The target was a DUF1878 domain-containing protein from Anaerobacillus, and the starting design was a 90-residue minibinder.

Target sequence: METNEEKILKLEFYQELLLSVTNTAYPFYSLIINNKLSKKEVEEIFYLCKHLNNEYEKQKEEGFVTFFPLLTHFVGMLNYKLDPFQTLGALHDQGIYRDLTNELIKASKQT

Starting binder sequence: MEEKEKAIKALKKAIKEFLKEAKEKLEELEEEEEGNIEEKLLIKVAIEVLRKLLKELDDGGVENVEKVIKKLKRLIAILIIYAEMQKENQ

Backbone model:
């Protein structure tokens, strides 16, 4: 019969494995968990990204090739709990608005 | 309590002054026939962010002060970077 202490150690190990999978495969969700964002806060982040993506598509259609103002909007409005540049990387690596986030990462490197 | 309300008042005043300066700059840029489209869009974005930050203070008051300060610092930092880039391109 497994002791309570042995059960606790096993649960701690499973937790470490789950975090490792999340950090590697789902880096944005990892930021959410590690920074303790609520569901409402996450929905607001997605709303911000959706808005910026709509503007990105319009500007791209109009012939824009650089997007520093969109980066400025993201940086100025992103939830205060998250670092903007770390979040861009995490969103991009997880495939969330990949084209938008790629262009915003490019804009951040111009500085 | 009263100290925090004075801080909110001061922060709102600072944001409103920044908004005034940004709006004046935007009008100046829009009067130029060869205006920089990127700079116009940047100032429009800055105005929108500042308006939303002011609304966050109105809605949440004391509980939003640190949140608004952090976002305002981020906005100022990236605008300074843009200004430095413009000097180097001249």
């Amino acid at each position: 019969m497994e002791t309570n202490e042995e059960k606790i150690l096993k649960l701690e190990f499973y937790q470490e494995l789950l975090l490792s999978v999340t950090n590697t495969a789902y880096p944005f969700y990892s930021l959410i968990i590690n920074n303790k964002l609520s569901k409402k806060e996450v929905e607001e982040i997605f709303y911000l990204c959706k808005h910026l993506n709509n503007e990105y598509e319009k500007q791209k259609e109009e012939g824009f090739v650089t997007f520093f103002p969109l980066l400025t909007h993201f940086v100025g409005m992103l939830n205060y709990k998250l670092d903007p540049f770390q979040t861009l990387g995490a969103l991009h690596d997880q495939g969330i608005y990949r084209d938008l986030t790629n262009e915003l990462i490019k804009a951040s490197k111009q500085t | 309590m009263e100290e925090k309300e004075k801080a909110i008042k001061a922060l709102k005043k600072a944001i409103k002054e920044f908004l005034k300066e940004a709006k004046e700059k935007l009008e100046e840029l829009e009067e130029e026939e060869e205006g920089n489209i990127e700079e116009k869009l940047l100032i429009k974005v800055a105005i929108e962010v500042l308006r939303k930050l002011l609304k966050e203070l109105d809605d949440g008051g004391v509980e939003n002060v640190e949140k608004v300060i952090k976002k305002l610092k981020r906005l100022i930092a990236i605008l300074i970077i843009y200004a430095e880039m413009q000097k180097e391109n001249q």

The site centred on a target helix bearing Phe68, Pro69, Thr72, Val75, Gly76 and Met77, flanked by loops carrying Phe64 and Tyr80. The binder lay against it with its second and third helices. All structures and outcomes described here were computed, not measured. Each mutant was compared with the baseline, meaning the best design up to that point.

With p.Val45Ile and p.Arg74Tyr in place, the target was predicted to be engaged far worse than by the starting design. Binder Val45, in helix 2, had rested against target Pro69, Thr72 and His73. Arg74, in helix 3, had lain against target Val75, Tyr80 and Pro84 and hydrogen-bonded to the backbone of Leu78, Tyr80 and Leu82. The mutant could not be placed reliably and was dropped. Tyrosine cannot reproduce arginine's spread of hydrogen-bond donors, but crowding by isoleucine may also have contributed.

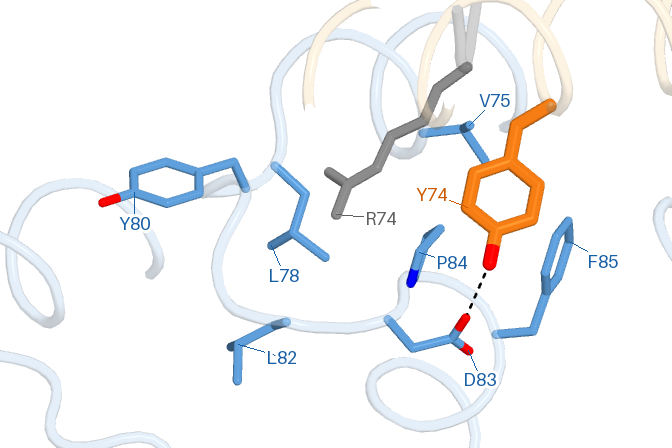
Binder p.Arg74Tyr with target Val75, Leu78, Tyr80, Leu82 and Pro84, showing the old side chain in gray, the new one in orange and target residues in blue. Throughout, dashed lines are the polar contacts of just the one model drawn; the description keeps to bonds found in a majority of the models.

Edited by p.Met85Lys, the binder was expected to bind more strongly, and this mutant became the baseline. In helix 3, methionine had grazed target Phe68, Gln110 and Thr111, whereas lysine grazed only Gln110 and Thr111. Such faint contacts did not explain the gain, although a positive charge might suit the nearby end of the target chain.

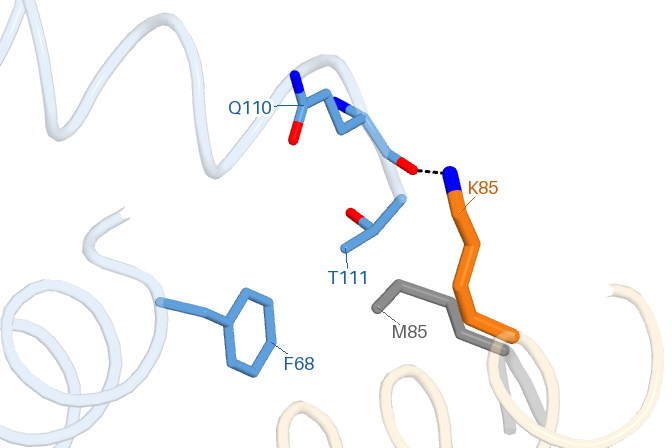
Binder p.Met85Lys with target Phe68, Gln110 and Thr111.

The replacement p.Lys52Tyr kept predicted binding about steady. Both side chains reached from helix 2 to target Met77, so the ring apparently offered little beyond what lysine's aliphatic stem supplied. Lys52 stayed in the baseline.

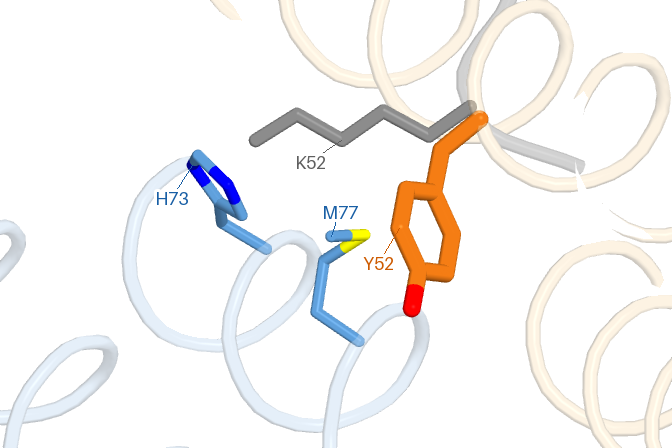
Binder p.Lys52Tyr with target His73 and Met77.

The p.Lys85Asp mutant was, by prediction, likely a poorer binder than the baseline. Lysine had brushed target Gln110 and Thr111, while the shorter aspartate brushed only Gln110. The result fitted a preference for positive charge here, though the contacts were too slight to establish one. Lys85 was retained.

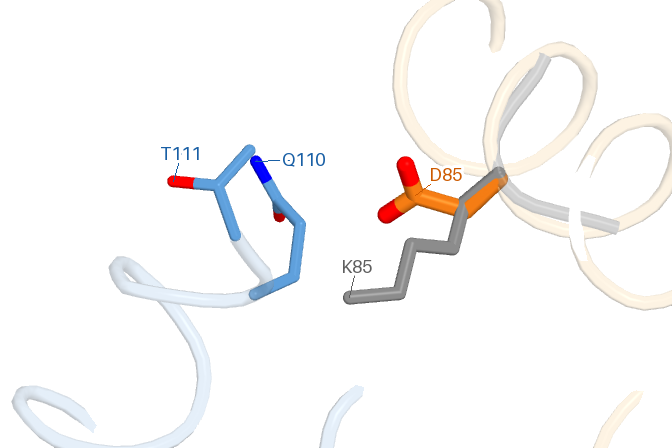
Binder p.Lys85Asp with target Gln110 and Thr111.

Calculations indicated that p.Tyr82Ala strongly disfavored complex formation, and it was discarded. Alanine still met target Phe68 from helix 3, as tyrosine had. A methyl group covers much less of an aromatic ring than another ring can, which probably accounted for the loss.

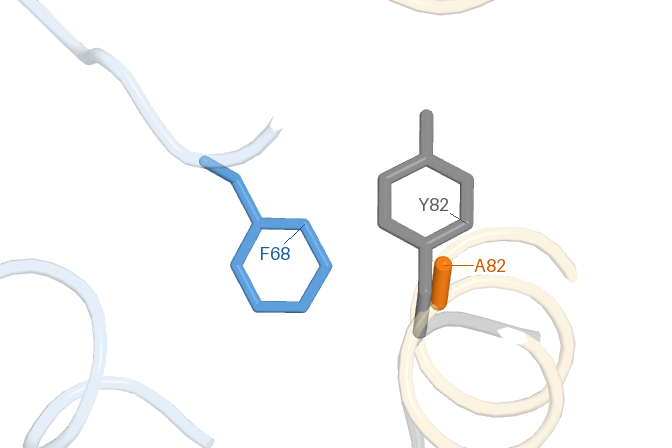
Binder p.Tyr82Ala with target Phe68.

I read the pair p.Lys67Val and p.Tyr82Phe as a large loss for predicted binding. Both helix 3 positions kept their target partners, Tyr80 for residue 67 and Phe68 for residue 82, so the contacts gave no explanation. The missing hydroxyl or valine's modest helix propensity could have mattered, but the effects were not separable. Neither replacement was kept.

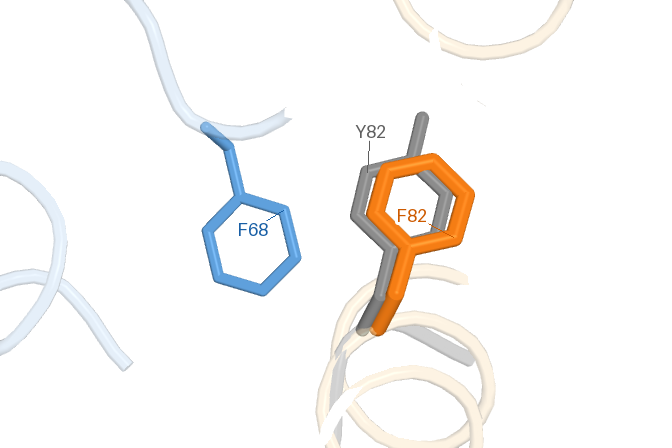
Binder p.Tyr82Phe with target Phe68.

With p.Lys67Asp alone, the modelled binder engaged the target worse than the baseline did. Contact with target Tyr80 persisted, but a short, negatively charged side chain was plausibly a poorer neighbor for that ring than lysine. The baseline stood.

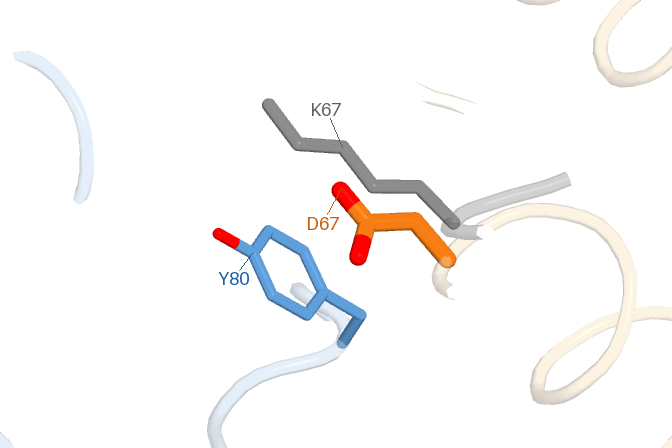
Binder p.Lys67Asp with target Tyr80.

After p.Glu48Ala, the binder was predicted to bind less strongly. Glutamate in helix 2 had only just reached target His51 and His73, and alanine made no consistent contact. A weak polar attraction to the histidines may have been lost. Glu48 remained.

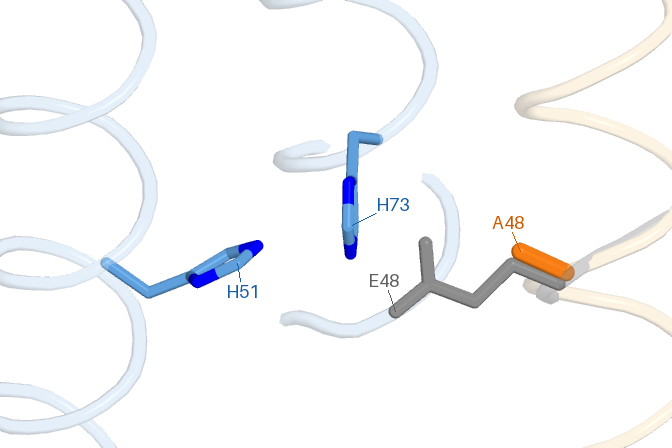
Binder p.Glu48Ala with target His51 and His73.

The replacement p.Leu75Gln sharply lowered computed binding and was set aside. Leucine in helix 3 had scarcely met target Thr72, yet the mutant had no dependable bound arrangement. That marginal contact could hardly explain so large an effect. Leucine may instead have supported the binder's own hydrophobic packing, a role poorly suited to polar glutamine.

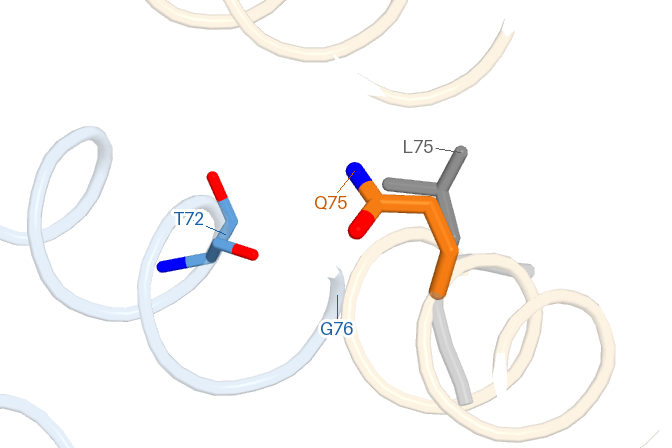
Binder p.Leu75Gln with target Thr72 and Gly76.

Introducing p.Glu56His gave what was modelled as a poorer binder than the baseline. Glutamate in helix 2 had skimmed target Met77, while histidine found no regular partner on the target. The contacts left the cause unclear, and Glu56 was kept.

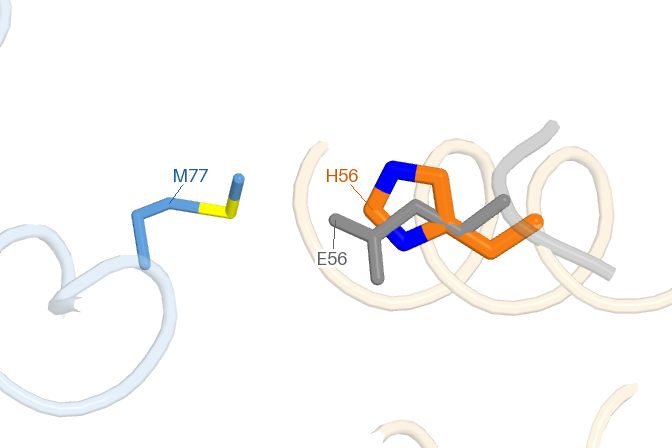
Binder p.Glu56His with target Met77.

According to the calculations, p.Glu48Gln disfavored complex formation. Glutamine preserved the light touch on target His73 but lost that on His51. Since both alanine and this similarly sized amide fell short of glutamate, the negative charge seemed the likeliest useful feature. The baseline was unchanged.

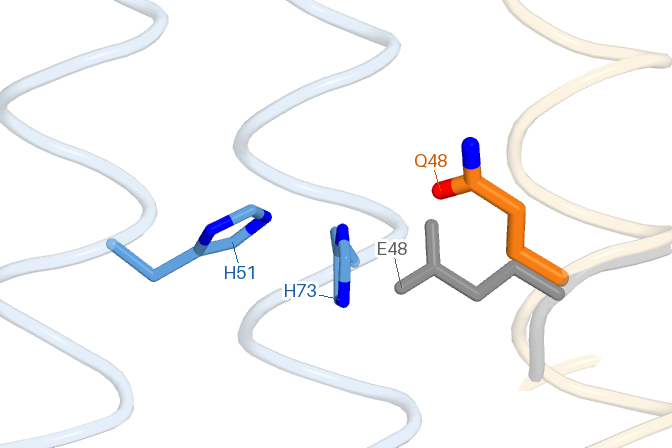
Binder p.Glu48Gln with target His51 and His73.

As I saw it, p.Lys67Asn with p.Arg74Phe was a heavy loss for predicted binding. Binder Lys67 had leaned on target Tyr80, and Arg74 had bonded to the backbone of the same loop. No trustworthy placement emerged for the mutant, which was dropped. Phenylalanine's side chain cannot donate hydrogen bonds, a plausible cause, though asparagine's share was unknown.

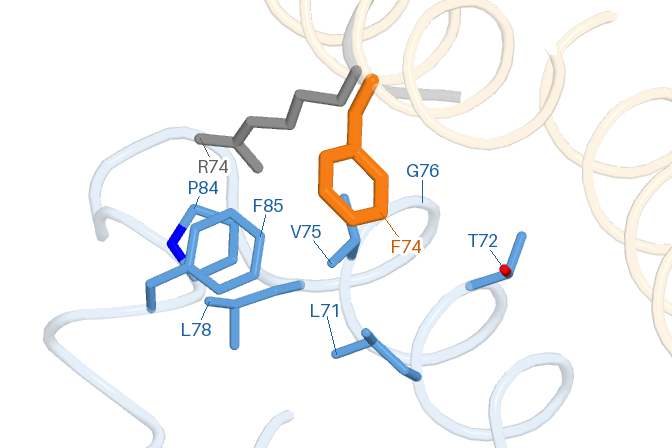
Binder p.Arg74Phe, superimposed on the earlier design's pose, with target Leu71, Thr72, Val75, Leu78 and Pro84.

With p.Leu42Trp in place, predicted engagement of the target was far worse than for the baseline. Leucine in helix 2 had nestled among target Phe68, Pro69 and Thr72, whereas the mutant's position on the target was uncertain. The bulky indole probably exceeded the available space. Leu42 stayed.

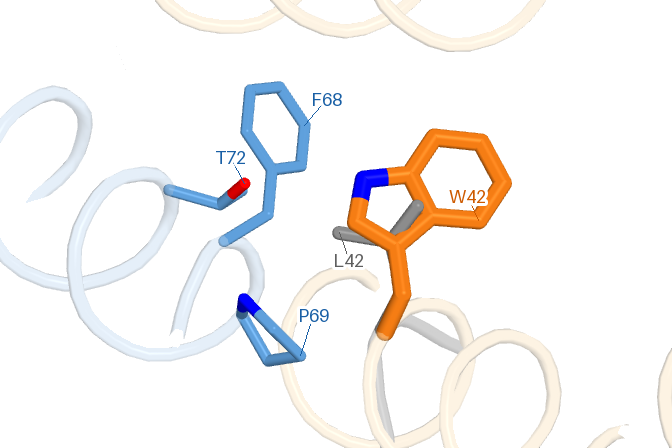
Binder p.Leu42Trp with target Phe68, Pro69 and Thr72.

Carrying p.Val49Ile and p.Arg74Trp, the binder was expected to bind much less strongly. Val49 in helix 2 had sat against target His73, Gly76 and Met77, and Arg74 had held the target's Tyr80 loop. The mutant yielded no convincing complex and was discarded. Every aromatic replacement of Arg74 had now accompanied a large loss, which implicated the arginine, although none had been tested alone.

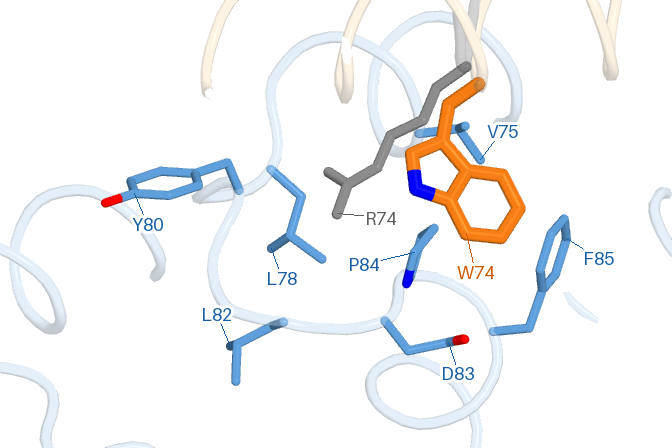
Binder p.Arg74Trp with target Val75, Leu78, Tyr80, Leu82 and Pro84.

The replacement p.Ile78Met raised predicted binding and joined Lys85 in the baseline. From helix 3, methionine contacted target Phe68, Leu71, Thr72 and Val75, just as isoleucine had, while binder Ile81 gained a contact with Phe68. The flexible, unbranched chain may have conformed better to this largely hydrophobic patch and let its neighbor settle closer.

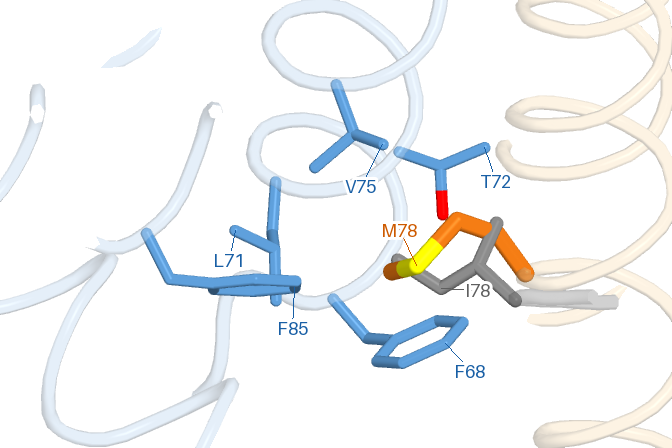
Binder p.Ile78Met with target Phe68, Leu71, Thr72, Val75 and Phe85.

Together, p.Lys52Ala and p.Lys67Pro made a likely better binder in the predictions, and both were carried forward. Alanine still touched target Met77 and proline still touched target Tyr80, so no new partner explained the gain. Compact nonpolar groups might have made these contacts without the cost of immobilizing long lysines, and proline often sits well against aromatic rings. Neither replacement could be credited separately.

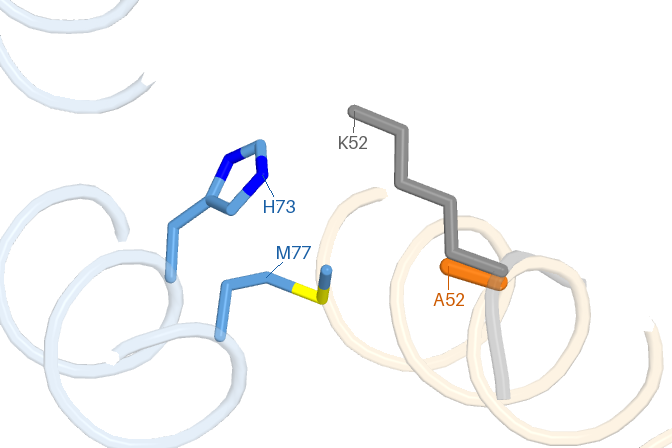
Binder p.Lys52Ala with target His73 and Met77.

Calculations indicated that p.Leu53Tyr favored complex formation, making this mutant the baseline. Leucine in helix 2 had lacked any persistent target contact, whereas tyrosine lay against target Gly76 and hydrogen-bonded to its backbone. Glycine leaves the main chain exposed, which probably suited the longer, hydroxyl-bearing residue. Elsewhere, binder Lys71 gained contact with target Tyr80, and Arg74 lost its bond to the backbone of target Leu78.

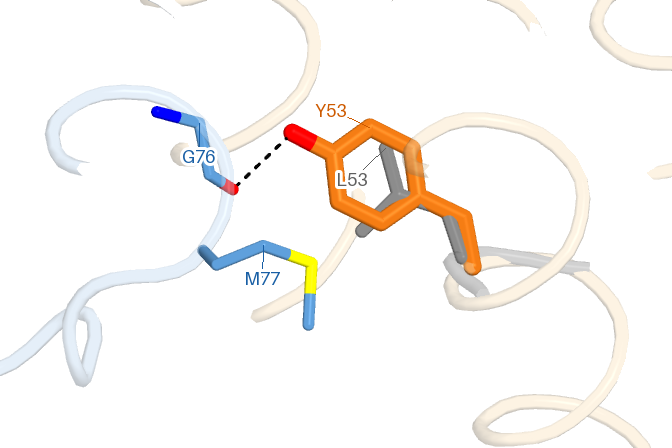
Binder p.Leu53Tyr with target Gly76 and Met77.

I took p.Lys70Met to be essentially a non-event for predicted binding. Methionine in helix 3 stayed against target Tyr80 but lacked lysine's hydrogen bond to that residue's backbone, and binder Lys71 lost its contact with Tyr80. Either those interactions contributed little or nonpolar packing compensated. Lys70 was retained.

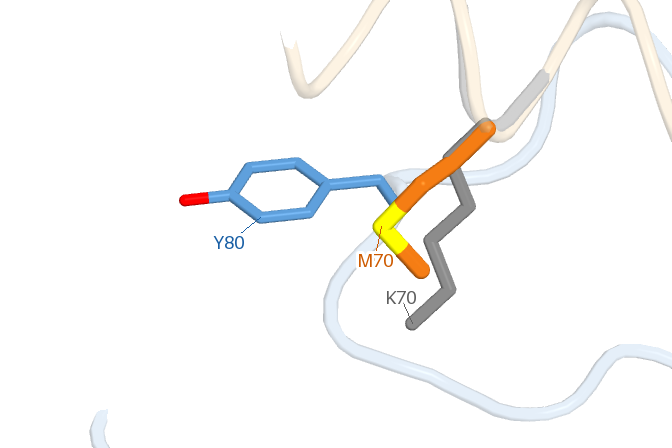
Binder p.Lys70Met with target Tyr80.

The best design overall combined p.Lys52Ala, p.Leu53Tyr, p.Lys67Pro, p.Ile78Met and p.Met85Lys. It was predicted to bind far better than the starting design, and its interface was modelled with confidence.

Final binder sequence: MEEKEKAIKALKKAIKEFLKEAKEKLEELEEEEEGNIEEKLLIKVAIEVLRAYLKELDDGGVENVEPVIKKLKRLIAMLIIYAEKQKENQ

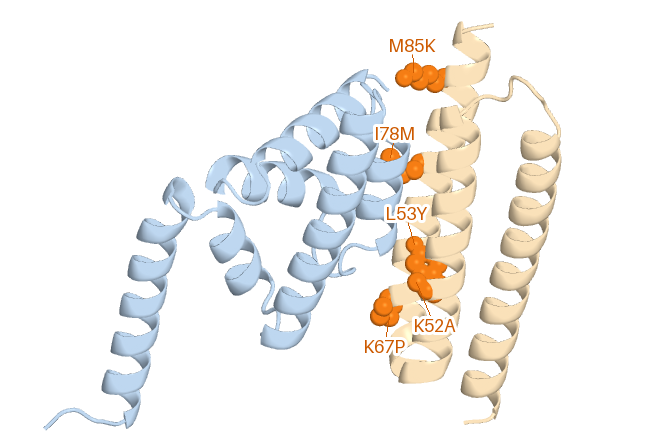
The whole final complex, with the target in pale blue, the binder in pale orange and side chains that differ from the start as orange spheres.

Taken together, the predictions favored a closely fitted, mostly nonpolar face along the target helix. On binder helix 2, Ile37 and Leu41 covered target Phe64, while Leu42, Val45 and Val49 followed the surface from target Phe68 to Met77. On helix 3, methionine was preferred to isoleucine at position 78, and it surrounded target Phe68 together with Ile81 and Tyr82. They also favored hydrogen-bond donors reaching the target backbone, namely Tyr53 at target Gly76 and, on the evidence of paired replacements only, Arg74 at the target's Tyr80 loop. At the binder's edges, they favored glutamate at positions 48 and 56, lysine at 85, and Ala52 combined with Pro67, while tolerating tyrosine at 52 and methionine at 70.

The predictions argued against tryptophan at binder position 42, glutamine in place of Leu75, trimming Tyr82 to alanine, removing the charge at 48 or 56, and aspartate at 67 or 85. With less certainty about the cause, they also argued against aromatic residues at 74 and against pairing Val67 with Phe82.